Target, an Inovirus Gp2 family protein from Enterobacterales (possibly one domain of it): MKLNMNHGLLNKYHLNRFEEVIQRMLKDTSRVMAFRLDLRLPDGELDIDKDSAVITRFFASLRAQIKAHERNNRKRGIRVYPCNLQYLWVREFGLEKNKKHYHLLILVNKDAYYSPGDISGKLDTKKGVLTLMAIKAWLRALKLSDESYRSLVYLPSAYYHINKQQGFNSQAYRDLIYHTSYMAKLATKSSEDGERNFGCSQK
Starting binder, a nanobody (VHH) of 116 residues, numbered sequentially along the chain: QVQLVESGGGLVRTGGSLRLSCAASGSDPNIDEVKWYRQAPGLQREWIATIAFPGFTKYASSVEGRFTGSRENEETVYLYLNNLEPEDTAVYYCEVRLRRSFETYWGQGTQVTVSS

A model of the two together, with the target as the first chain:
């Protein structure tokens, strides 16, 4: 298994925490879709720059939208596969403006969401497109109503399909672990404002 | 400051091969993903390939099977062009997104010319 080259004790602690999330997901879910999101703040010096709860509100909103979509599908007689949402995040500060931003890894049941979906579509959560829900969740977390701010959410092109049966031997799993090793390295940077630089979903 | 350098273009005969390079330099220039485009004279710019960290690749149908992208390291991505045809003649561009920046950067373009 190839890991990012940082071997410090703090880095190993973050790696263990992230591996627990992935292991928990694979224990409960035979087919997993994993993808990255990057979340940033709007330009300017704003009160929200100091808001330590934005990431918590983001995941609360995302989970609420997923639950609402599942409920609506049940009412319509559409088969519902549980999402089994798991996630991890790290916070980093941008070089030029020293603004915080978040790198996320999101894992869901592949039977519920085969891919992140098209990030360019109309912000209509009734369609059940995961990236559109994420955009709305971030705008709500930032208390922004203007949809022009949707560009604060970036969807990297890569996503992963991981099958429990193939386990640690798949290239997709090795790629995911390599990526999470890099994220764990980012989390080791000191927190100048006393806020956490990492987090993950609860058991 | 980030600089993006494309290289590897040139003149080649039909059936030939070239390796294009897209390299980022500057402060912390880790590449998150590269999208390759090409533009033939008089035509619109066409997406042809995406290479993303750590190993994701995707290709347009017009080049799939002939073009292969690879990530060399965190600063450099290659696009191997094989079995080139005159219709592949174009200026090839890379669009790079860096891991620590939400902005994208474009290269200057590199000319590929395929002769009969």
């Amino acid at each position: 298994m190839k890991l990012n080259m940082n071997h410090g004790l703090l880095n190993k602690y973050h790696l263990n925490r992230f591996e627990e999330v992935i292991q928990r997901m694979l224990k409960d879910t035979s087919r997993v879709m994993a993808f990255r999101l990057d979340l940033r703040l709007p330009d300017g010096e704003l009160d929200i720059d100091k808001d330590s709860a934005v990431i918590t509100r983001f995941f609360a909103s995302l989970r609420a939208q997923i639950k609402a979509h599942e409920r609506n599908n049940r009412k319509r007689g559409i088969r519902v596969y549980p999402c089994n949402l798991q996630y991890l995040w790290v916070r980093e500060f941008g070089l030029e403006k020293n603004k915080k931003h978040y790198h996320l890894l999101i894992l869901v049941n592949k039977d519920a969401y085969y891919s992140p979906g098209d990030i360019s579509g109309k912000l209509d959560t009734k369609k059940g497109v995961l990236t559109l829900m994420a955009i709305k969740a971030w705008l709500r977390a930032l208390k922004l109503s203007d949809e022009s701010y949707r560009s604060l959410v970036y969807l990297p092109s890569a996503y992963y399909h991981i099958n429990k049966q193939q386990g640690f031997n798949s290239q997709a799993y090795r790629d995911l672990i390599y990526h999470t090793s890099y994220m764990a390295k980012l989390a080791t940077k000191s927190s100048e404002d006393g806020e956490r630089n990492f987090g993950c979903s609860q058991k | 400051q980030v600089q993006l350098v494309e290289s590897g273009g040139g003149l080649v005969r039909t059936g030939g091969s070239l390796r294009l390079s897209c390299a980022a330099s500057g402060s912390d220039p880790n590449i998150d993903e590269v999208k390759w485009y090409r533009q033939a004279p008089g035509l619109q710019r066409e997406w042809i390939a995406t290479i993303a960290f750590p190993g994701f690749t995707k290709y347009a149908s017009s080049v799939e099977g002939r073009f292969t992208g690879s990530r060399e390291n965190e600063e450099t991505v290659y696009l191997y062009l094989n079995n080139l045809e005159p219709e592949d003649t174009a200026v090839y561009y890379c669009e790079v997104r860096l891991r620590r920046s939400f902005e994208t950067y474009w290269g200057q373009g590199t000319q590929v010319t395929v002769s009969s």

The site considered here is a mixed surface on the target. Its strands contribute Arg36, Asp38, Leu39, Arg40, Glu92, Phe93, Gly94, His101, His103 and Tyr160. Its helices contribute Ser151, Leu152, Gln171, Asp175, Tyr178, His179, Tyr182 and Leu186, and its loops contribute Leu95, Glu96, the stretch from Val153 to Tyr159, and Lys189. Greasy and aromatic patches therefore lie beside both acidic and basic side chains. All structures were computer models, and every effect on binding was a prediction made from those modelled interfaces, not a measurement. Each variant was compared with the parent sequence, meaning the best-ranked design up to that point.

The first variant carried D32Q in CDR1, which exchanged a negatively charged side chain for a neutral, polar one of somewhat greater length. In the starting sequence, Asp32 had no reliably modelled contact, because the placement of the whole binder was uncertain. The variant was predicted to bind about as well as its parent, and the starting sequence was retained. Gln32 had no dependable placement either, so the contacts could not show whether the charge mattered.

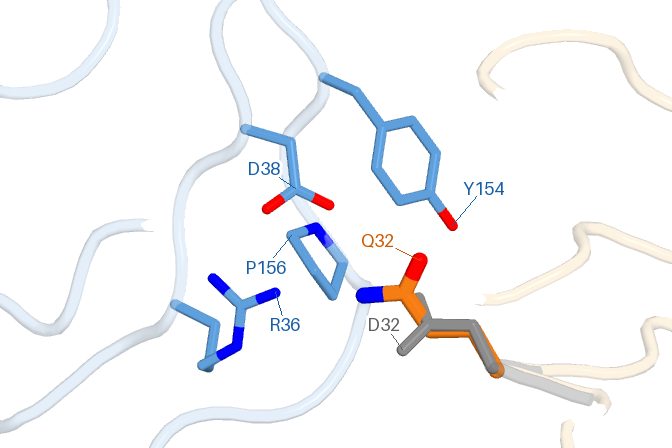
Close-up of D32Q with target residues Arg36, Asp38, Tyr154 and Pro156; the old side chain is gray, the new one orange and the target's residues blue. In every panel, a dashed line is a polar contact in that particular model; only those that persist from model to model count as bonds in the text.

The next substitution, R99S, was in CDR3 and replaced a long, positively charged side chain with a small polar one. Arg99 likewise had no trustworthy contact in the starting sequence. Predicted affinity was essentially unchanged, and the parent sequence stayed as it was. Ser99 was modelled against the target's Tyr182, but so small a side chain can cover little of an aromatic ring, which may be why the contact brought no visible gain.

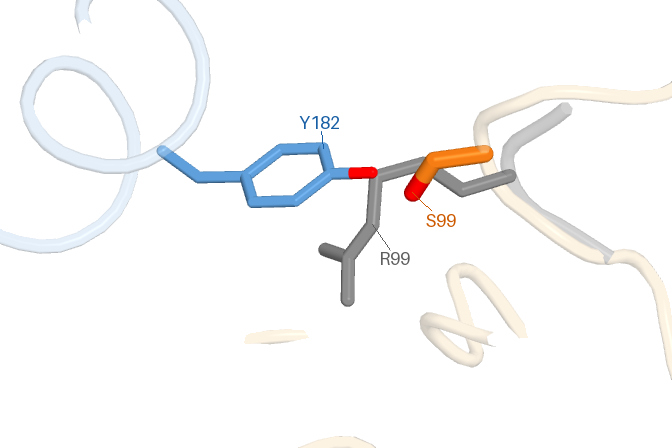
Close-up of R99S with target residue Tyr182.

E103F, also in CDR3, put a large aromatic ring in place of an acidic side chain. The parent model gave no firm position for Glu103. This variant was a far better predicted binder, and it became the new parent sequence. Phe103 lay against the target's Arg40 and Glu96. A plausible reason is that the substitution removed a negative charge from the neighborhood of Glu96 while adding a broad nonpolar surface.

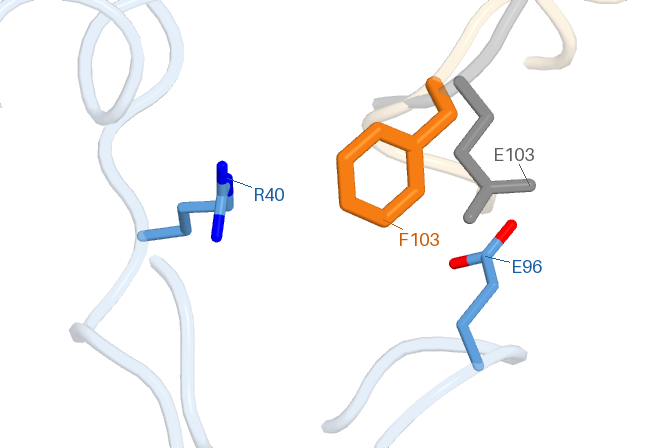
Close-up of E103F with target residues Arg40 and Glu96.

F102Y added a single hydroxyl group to the neighboring ring. In the parent sequence, Phe102 was in contact with the target's Asp38, Leu39, Arg40, Leu152, Val153 and Tyr154. The variant was expected to reduce affinity severely and was not carried forward. Tyr102 could not be placed with confidence, and the contacts of Phe102 were no longer reliably seen. The added polar group was probably unwelcome in surroundings that included Leu39, Leu152 and Val153.

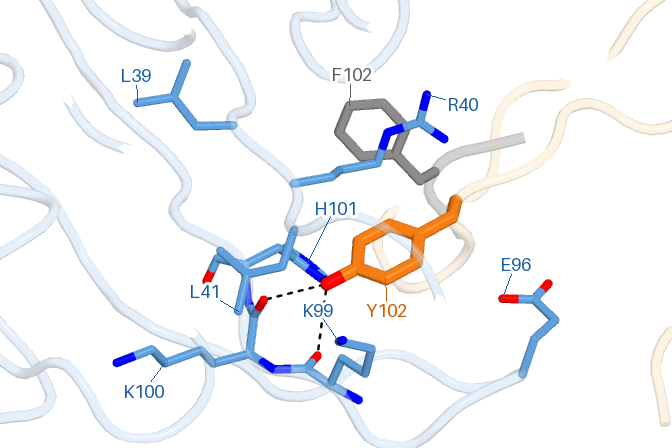
Close-up of F102Y with target residues Leu39, Arg40, Leu41, Glu96, Lys99, Lys100 and His101.

At position 103, F103I kept a nonpolar side chain but gave up the aromatic ring. Phe103 had been resting on the target's Arg40 and Glu96. The variant was a poorer predicted binder, and Phe103 was kept. Ile103 still met Glu96 but lost Arg40, perhaps because the smaller, non-aromatic side chain offered less surface to it. Elsewhere, binder Arg99 exchanged its contact with Tyr178 for a salt bridge with Glu92, binder Asn30 gained a hydrogen bond to Tyr182, and Phe102 lost Leu152.

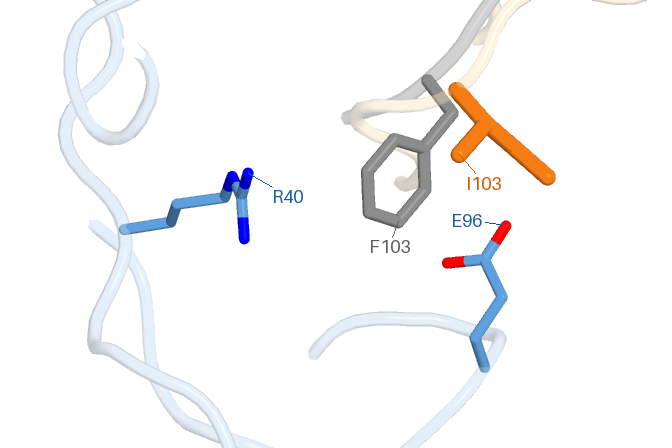
Close-up of F103I with target residues Arg40 and Glu96.

S101Y replaced a small polar residue of CDR3 with a large aromatic one. Ser101 had made a hydrogen bond to the target's Glu96. The substitution was expected to enhance affinity, and the variant became the parent sequence. Tyr101 covered both Leu95 and Glu96, so its larger surface may have more than repaid the lost hydrogen bond. Around it, binder Arg100 came into contact with Glu92, Phe102 reached His101, and the backbone of Phe103 formed a hydrogen bond to Glu96, while a salt bridge between binder Asp32 and the target's Arg36 disappeared.

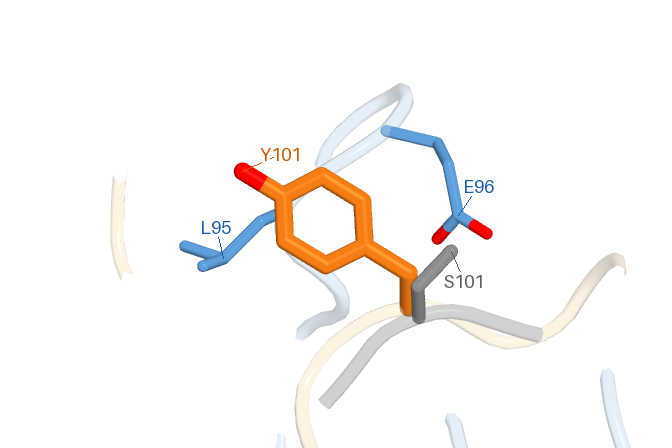
Close-up of S101Y with target residues Leu95 and Glu96.

T104W placed the bulkiest natural side chain at a position occupied by a small one. Thr104 had only a light contact with the target's Tyr154. The variant was a far poorer predicted binder, and Thr104 remained. No dependable position was found for Trp104. Its size is the likeliest obstacle, although without a settled model this could not be confirmed.

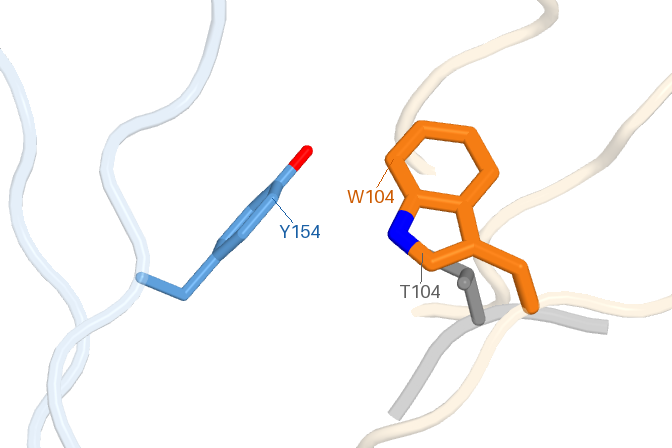
Close-up of T104W with target residue Tyr154.

Y105D exchanged an aromatic side chain for a short, negatively charged one near the end of CDR3. Tyr105 had made no more than a slight contact with the target's Glu96. Predicted affinity fell heavily, and the parent sequence was left unaltered. Asp105 had no reliable placement. The change removed both the ring and the hydroxyl of tyrosine, but so slight a contact did not by itself explain so large a loss.

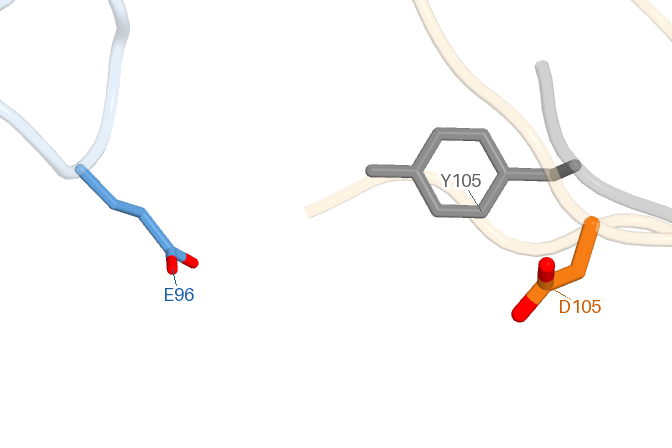
Close-up of Y105D with target residue Glu96.

Y101P replaced the tyrosine that covered the target's Leu95 and Glu96 with proline, whose ring restricts the backbone. This variant, too, was expected to bind far less well, and Tyr101 was kept. Pro101 made no lasting contact with the target. Binder Arg100 lost its contact with Glu92, and the backbone of Phe102 lost its hydrogen bond to Glu96. The likely reason is the loss of the large aromatic side chain, perhaps compounded by proline's rigidity.

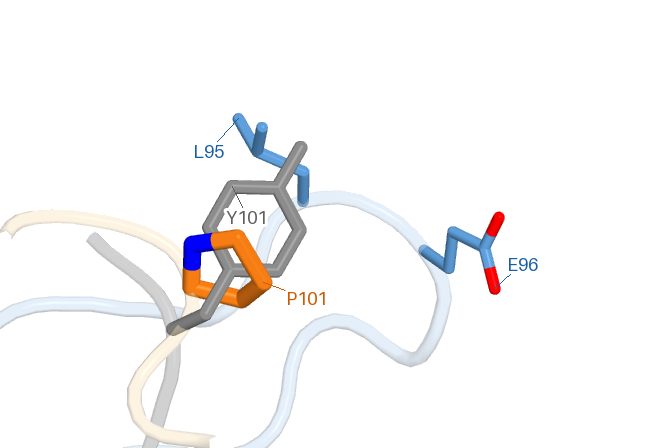
Close-up of Y101P with target residues Leu95 and Glu96.

Two substitutions, F102Y and Y105N, were then made together. In the parent sequence, Phe102 touched the target's Asp38, Leu39, Arg40, His101, Leu152, Val153 and Tyr154, and its backbone formed a hydrogen bond to Glu96; Tyr105 only grazed Glu96. The double variant was a much poorer predicted binder and was set aside. Neither new side chain had a confident position. The result agreed with the earlier loss from F102Y alone, so the added hydroxyl may again have been poorly tolerated, but the share due to Asn105 could not be separated.

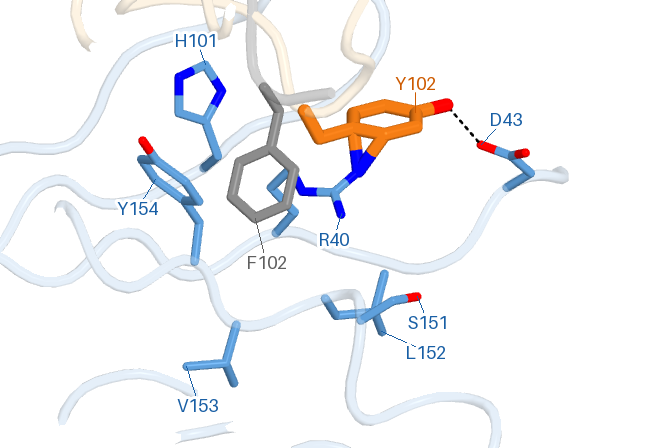
Close-up of F102Y, from the variant that also carried Y105N, with target residues Arg40, Asp43, His101, Ser151, Leu152, Val153 and Tyr154.

R100F tested an uncharged aromatic ring in place of arginine. Arg100 had formed a salt bridge with the target's Glu92, lain against Glu92, Leu95 and Leu186, and shared a backbone-to-backbone hydrogen bond with Leu95, despite the like charge of nearby Lys189. A large drop in affinity was predicted, and Arg100 stayed. Phe100 did find nonpolar and aromatic company in Leu95, Tyr182 and Leu186. It could not, however, replace the salt bridge, whose loss probably outweighed those contacts. The backbone hydrogen bond from Phe103 to Glu96 was also lost.

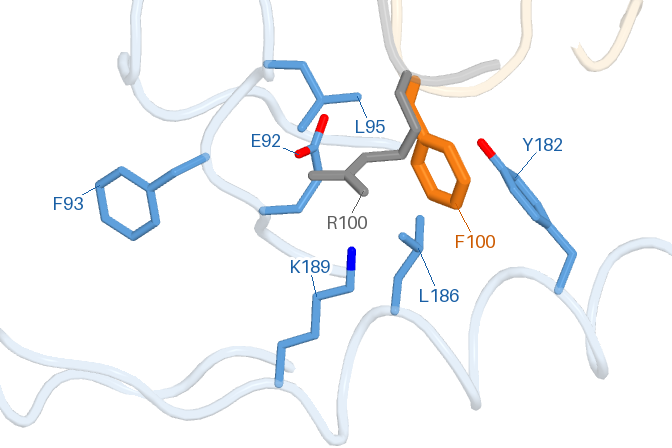
Close-up of R100F with target residues Glu92, Phe93, Leu95, Tyr182, Leu186 and Lys189.

Another double variant combined Y101R with F102Y. Tyr101 had covered the target's Leu95 and Glu96, and Phe102 had filled the same broad contact area as before, from Asp38 to Tyr154. The pair was expected to reduce affinity drastically, and the parent sequence was not changed. Neither Arg101 nor Tyr102 was placed reliably. The polar hydroxyl at position 102 may have been enough to cause the loss, so the effect of Arg101, even with acidic Glu96 nearby, remained unknown.

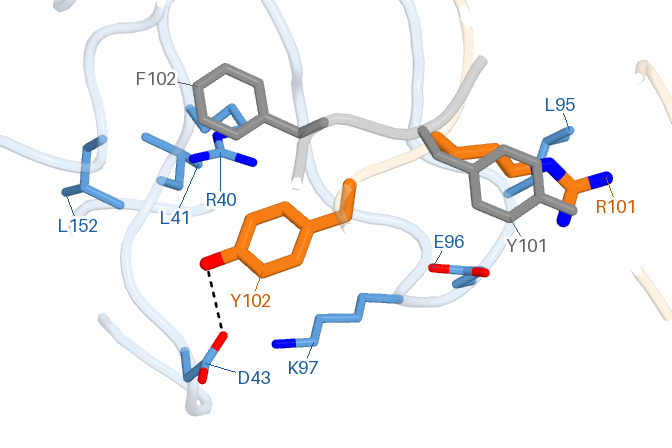
Close-up of F102Y and Y101R with target residues Arg40, Leu41, Asp43, Leu95, Glu96, Lys97 and Leu152.

G55N and F56W were introduced together in CDR2. Gly55 had no steady contact with the target, whereas Phe56 lay against Ser157 and Ala158. The double variant was a better predicted binder and became the parent sequence. Asn55 formed a hydrogen bond to Asp175, and Trp56 kept the two contacts of Phe56. In addition, binder Glu33 met Pro156, and Arg100 formed a hydrogen bond to the backbone of Phe93. The new polar contact at position 55 may have contributed, but the gain could not be divided between the two substitutions.

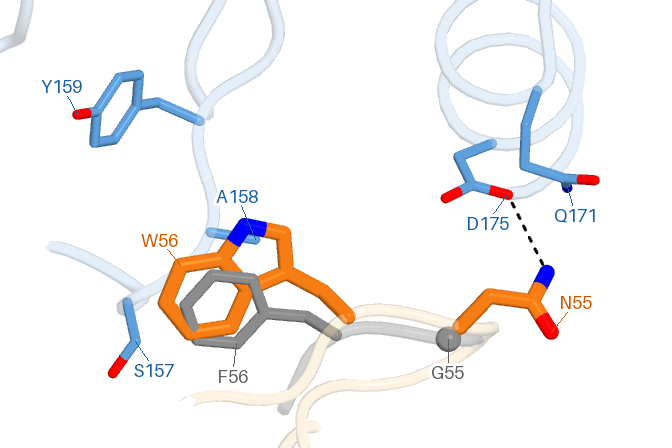
Close-up of F56W and G55N with target residues Ser157, Ala158, Tyr159, Gln171 and Asp175.

Y105F removed only the hydroxyl of Tyr105, which still had just a faint contact with the target's Glu96. Even so, the variant was a far poorer predicted binder, and Tyr105 was retained. Phe105 had no steady contact. Phe102 lost Leu152 and Val153, and Phe103 lost Arg40, while Trp56 gained a hydrogen bond to the backbone of Tyr159. The hydroxyl seemed to matter, perhaps through its polarity, but the contacts did not show how.

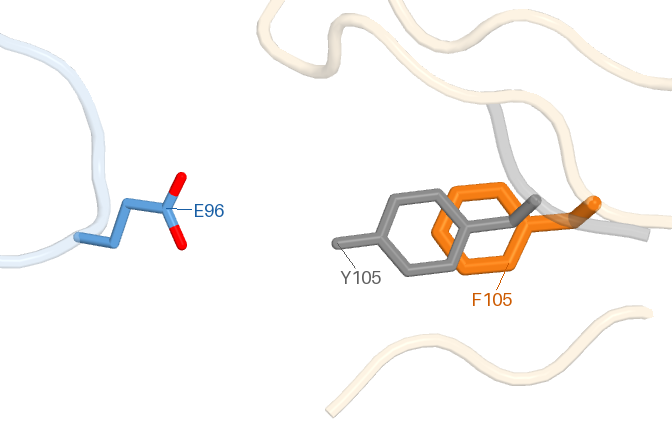
Close-up of Y105F with target residue Glu96.

R100D and F102Y were combined in CDR3. Arg100 had paired with the target's Glu92, touched Leu95 and formed a hydrogen bond to the backbone of Phe93; Phe102 had retained its wide set of contacts. The variant was predicted to bind far more weakly and was not adopted. Asp100 still touched Leu95 but now set a negative charge near that of Glu92, and Tyr102 kept only Arg40. Charge repulsion and the added hydroxyl were both plausible causes, and their shares could not be separated. Phe103 also lost Arg40, and Arg99 lost its hydrogen bond to Tyr178.

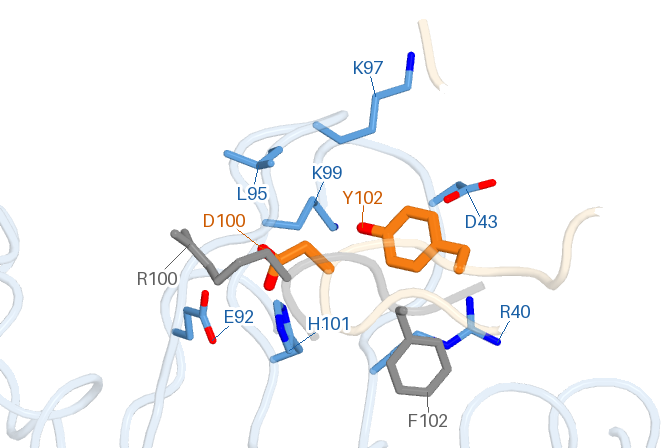
Close-up of F102Y and R100D with target residues Arg40, Asp43, Glu92, Leu95, Lys97, Lys99 and His101.

The best-ranked design therefore carried G55N, F56W, S101Y and E103F, and was a far better predicted binder than the starting sequence, with a confidently modelled interface.
Final binder: QVQLVESGGGLVRTGGSLRLSCAASGSDPNIDEVKWYRQAPGLQREWIATIAFPNWTKYASSVEGRFTGSRENEETVYLYLNNLEPEDTAVYYCEVRLRRYFFTYWGQGTQVTVSS

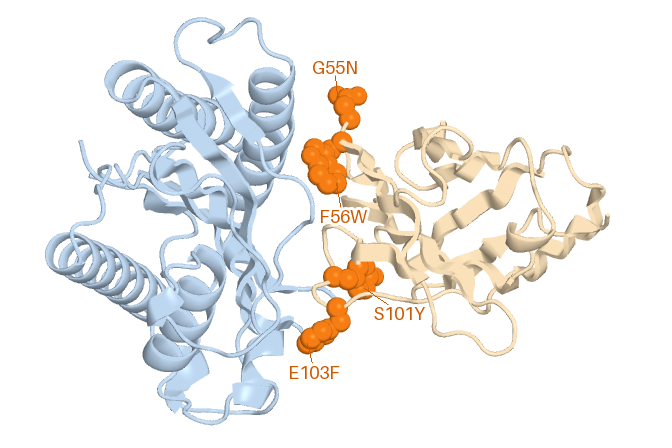
The whole final complex, with the target pale blue, the binder pale orange and the side chains that differ from the start shown as orange spheres.

Taken together, the predictions favored a binder whose CDR3 carried most of the interface. Position 102 called for phenylalanine, set among Leu39, Arg40, Leu152 and Val153 of the target; tyrosine failed there alone and in every combination tried. Position 103 favored a large aromatic side chain over both glutamate and isoleucine. At position 101, tyrosine over Leu95 and Glu96 was preferred to serine and proline, while arginine was never tested on its own. Position 100 favored arginine, which could pair with Glu92. Phenylalanine was much worse there, and aspartate looked unsuitable on grounds of charge, though it was tried only alongside F102Y.

Two positions with slight contacts were also sensitive. Thr104 was best left small, and Tyr105 was best left intact, since even the loss of its hydroxyl was costly for reasons the models did not reveal. In CDR2, asparagine at 55 and tryptophan at 56 were favorable as a pair, facing Asp175 and the Ser157–Ala158 loop respectively. Positions 32 and 99 remained open questions, because their substitutions were judged only before a confident interface had formed. In general, the predictions advised against adding polar groups at position 102, giving up the positive charge opposite Glu92, or placing great bulk at position 104.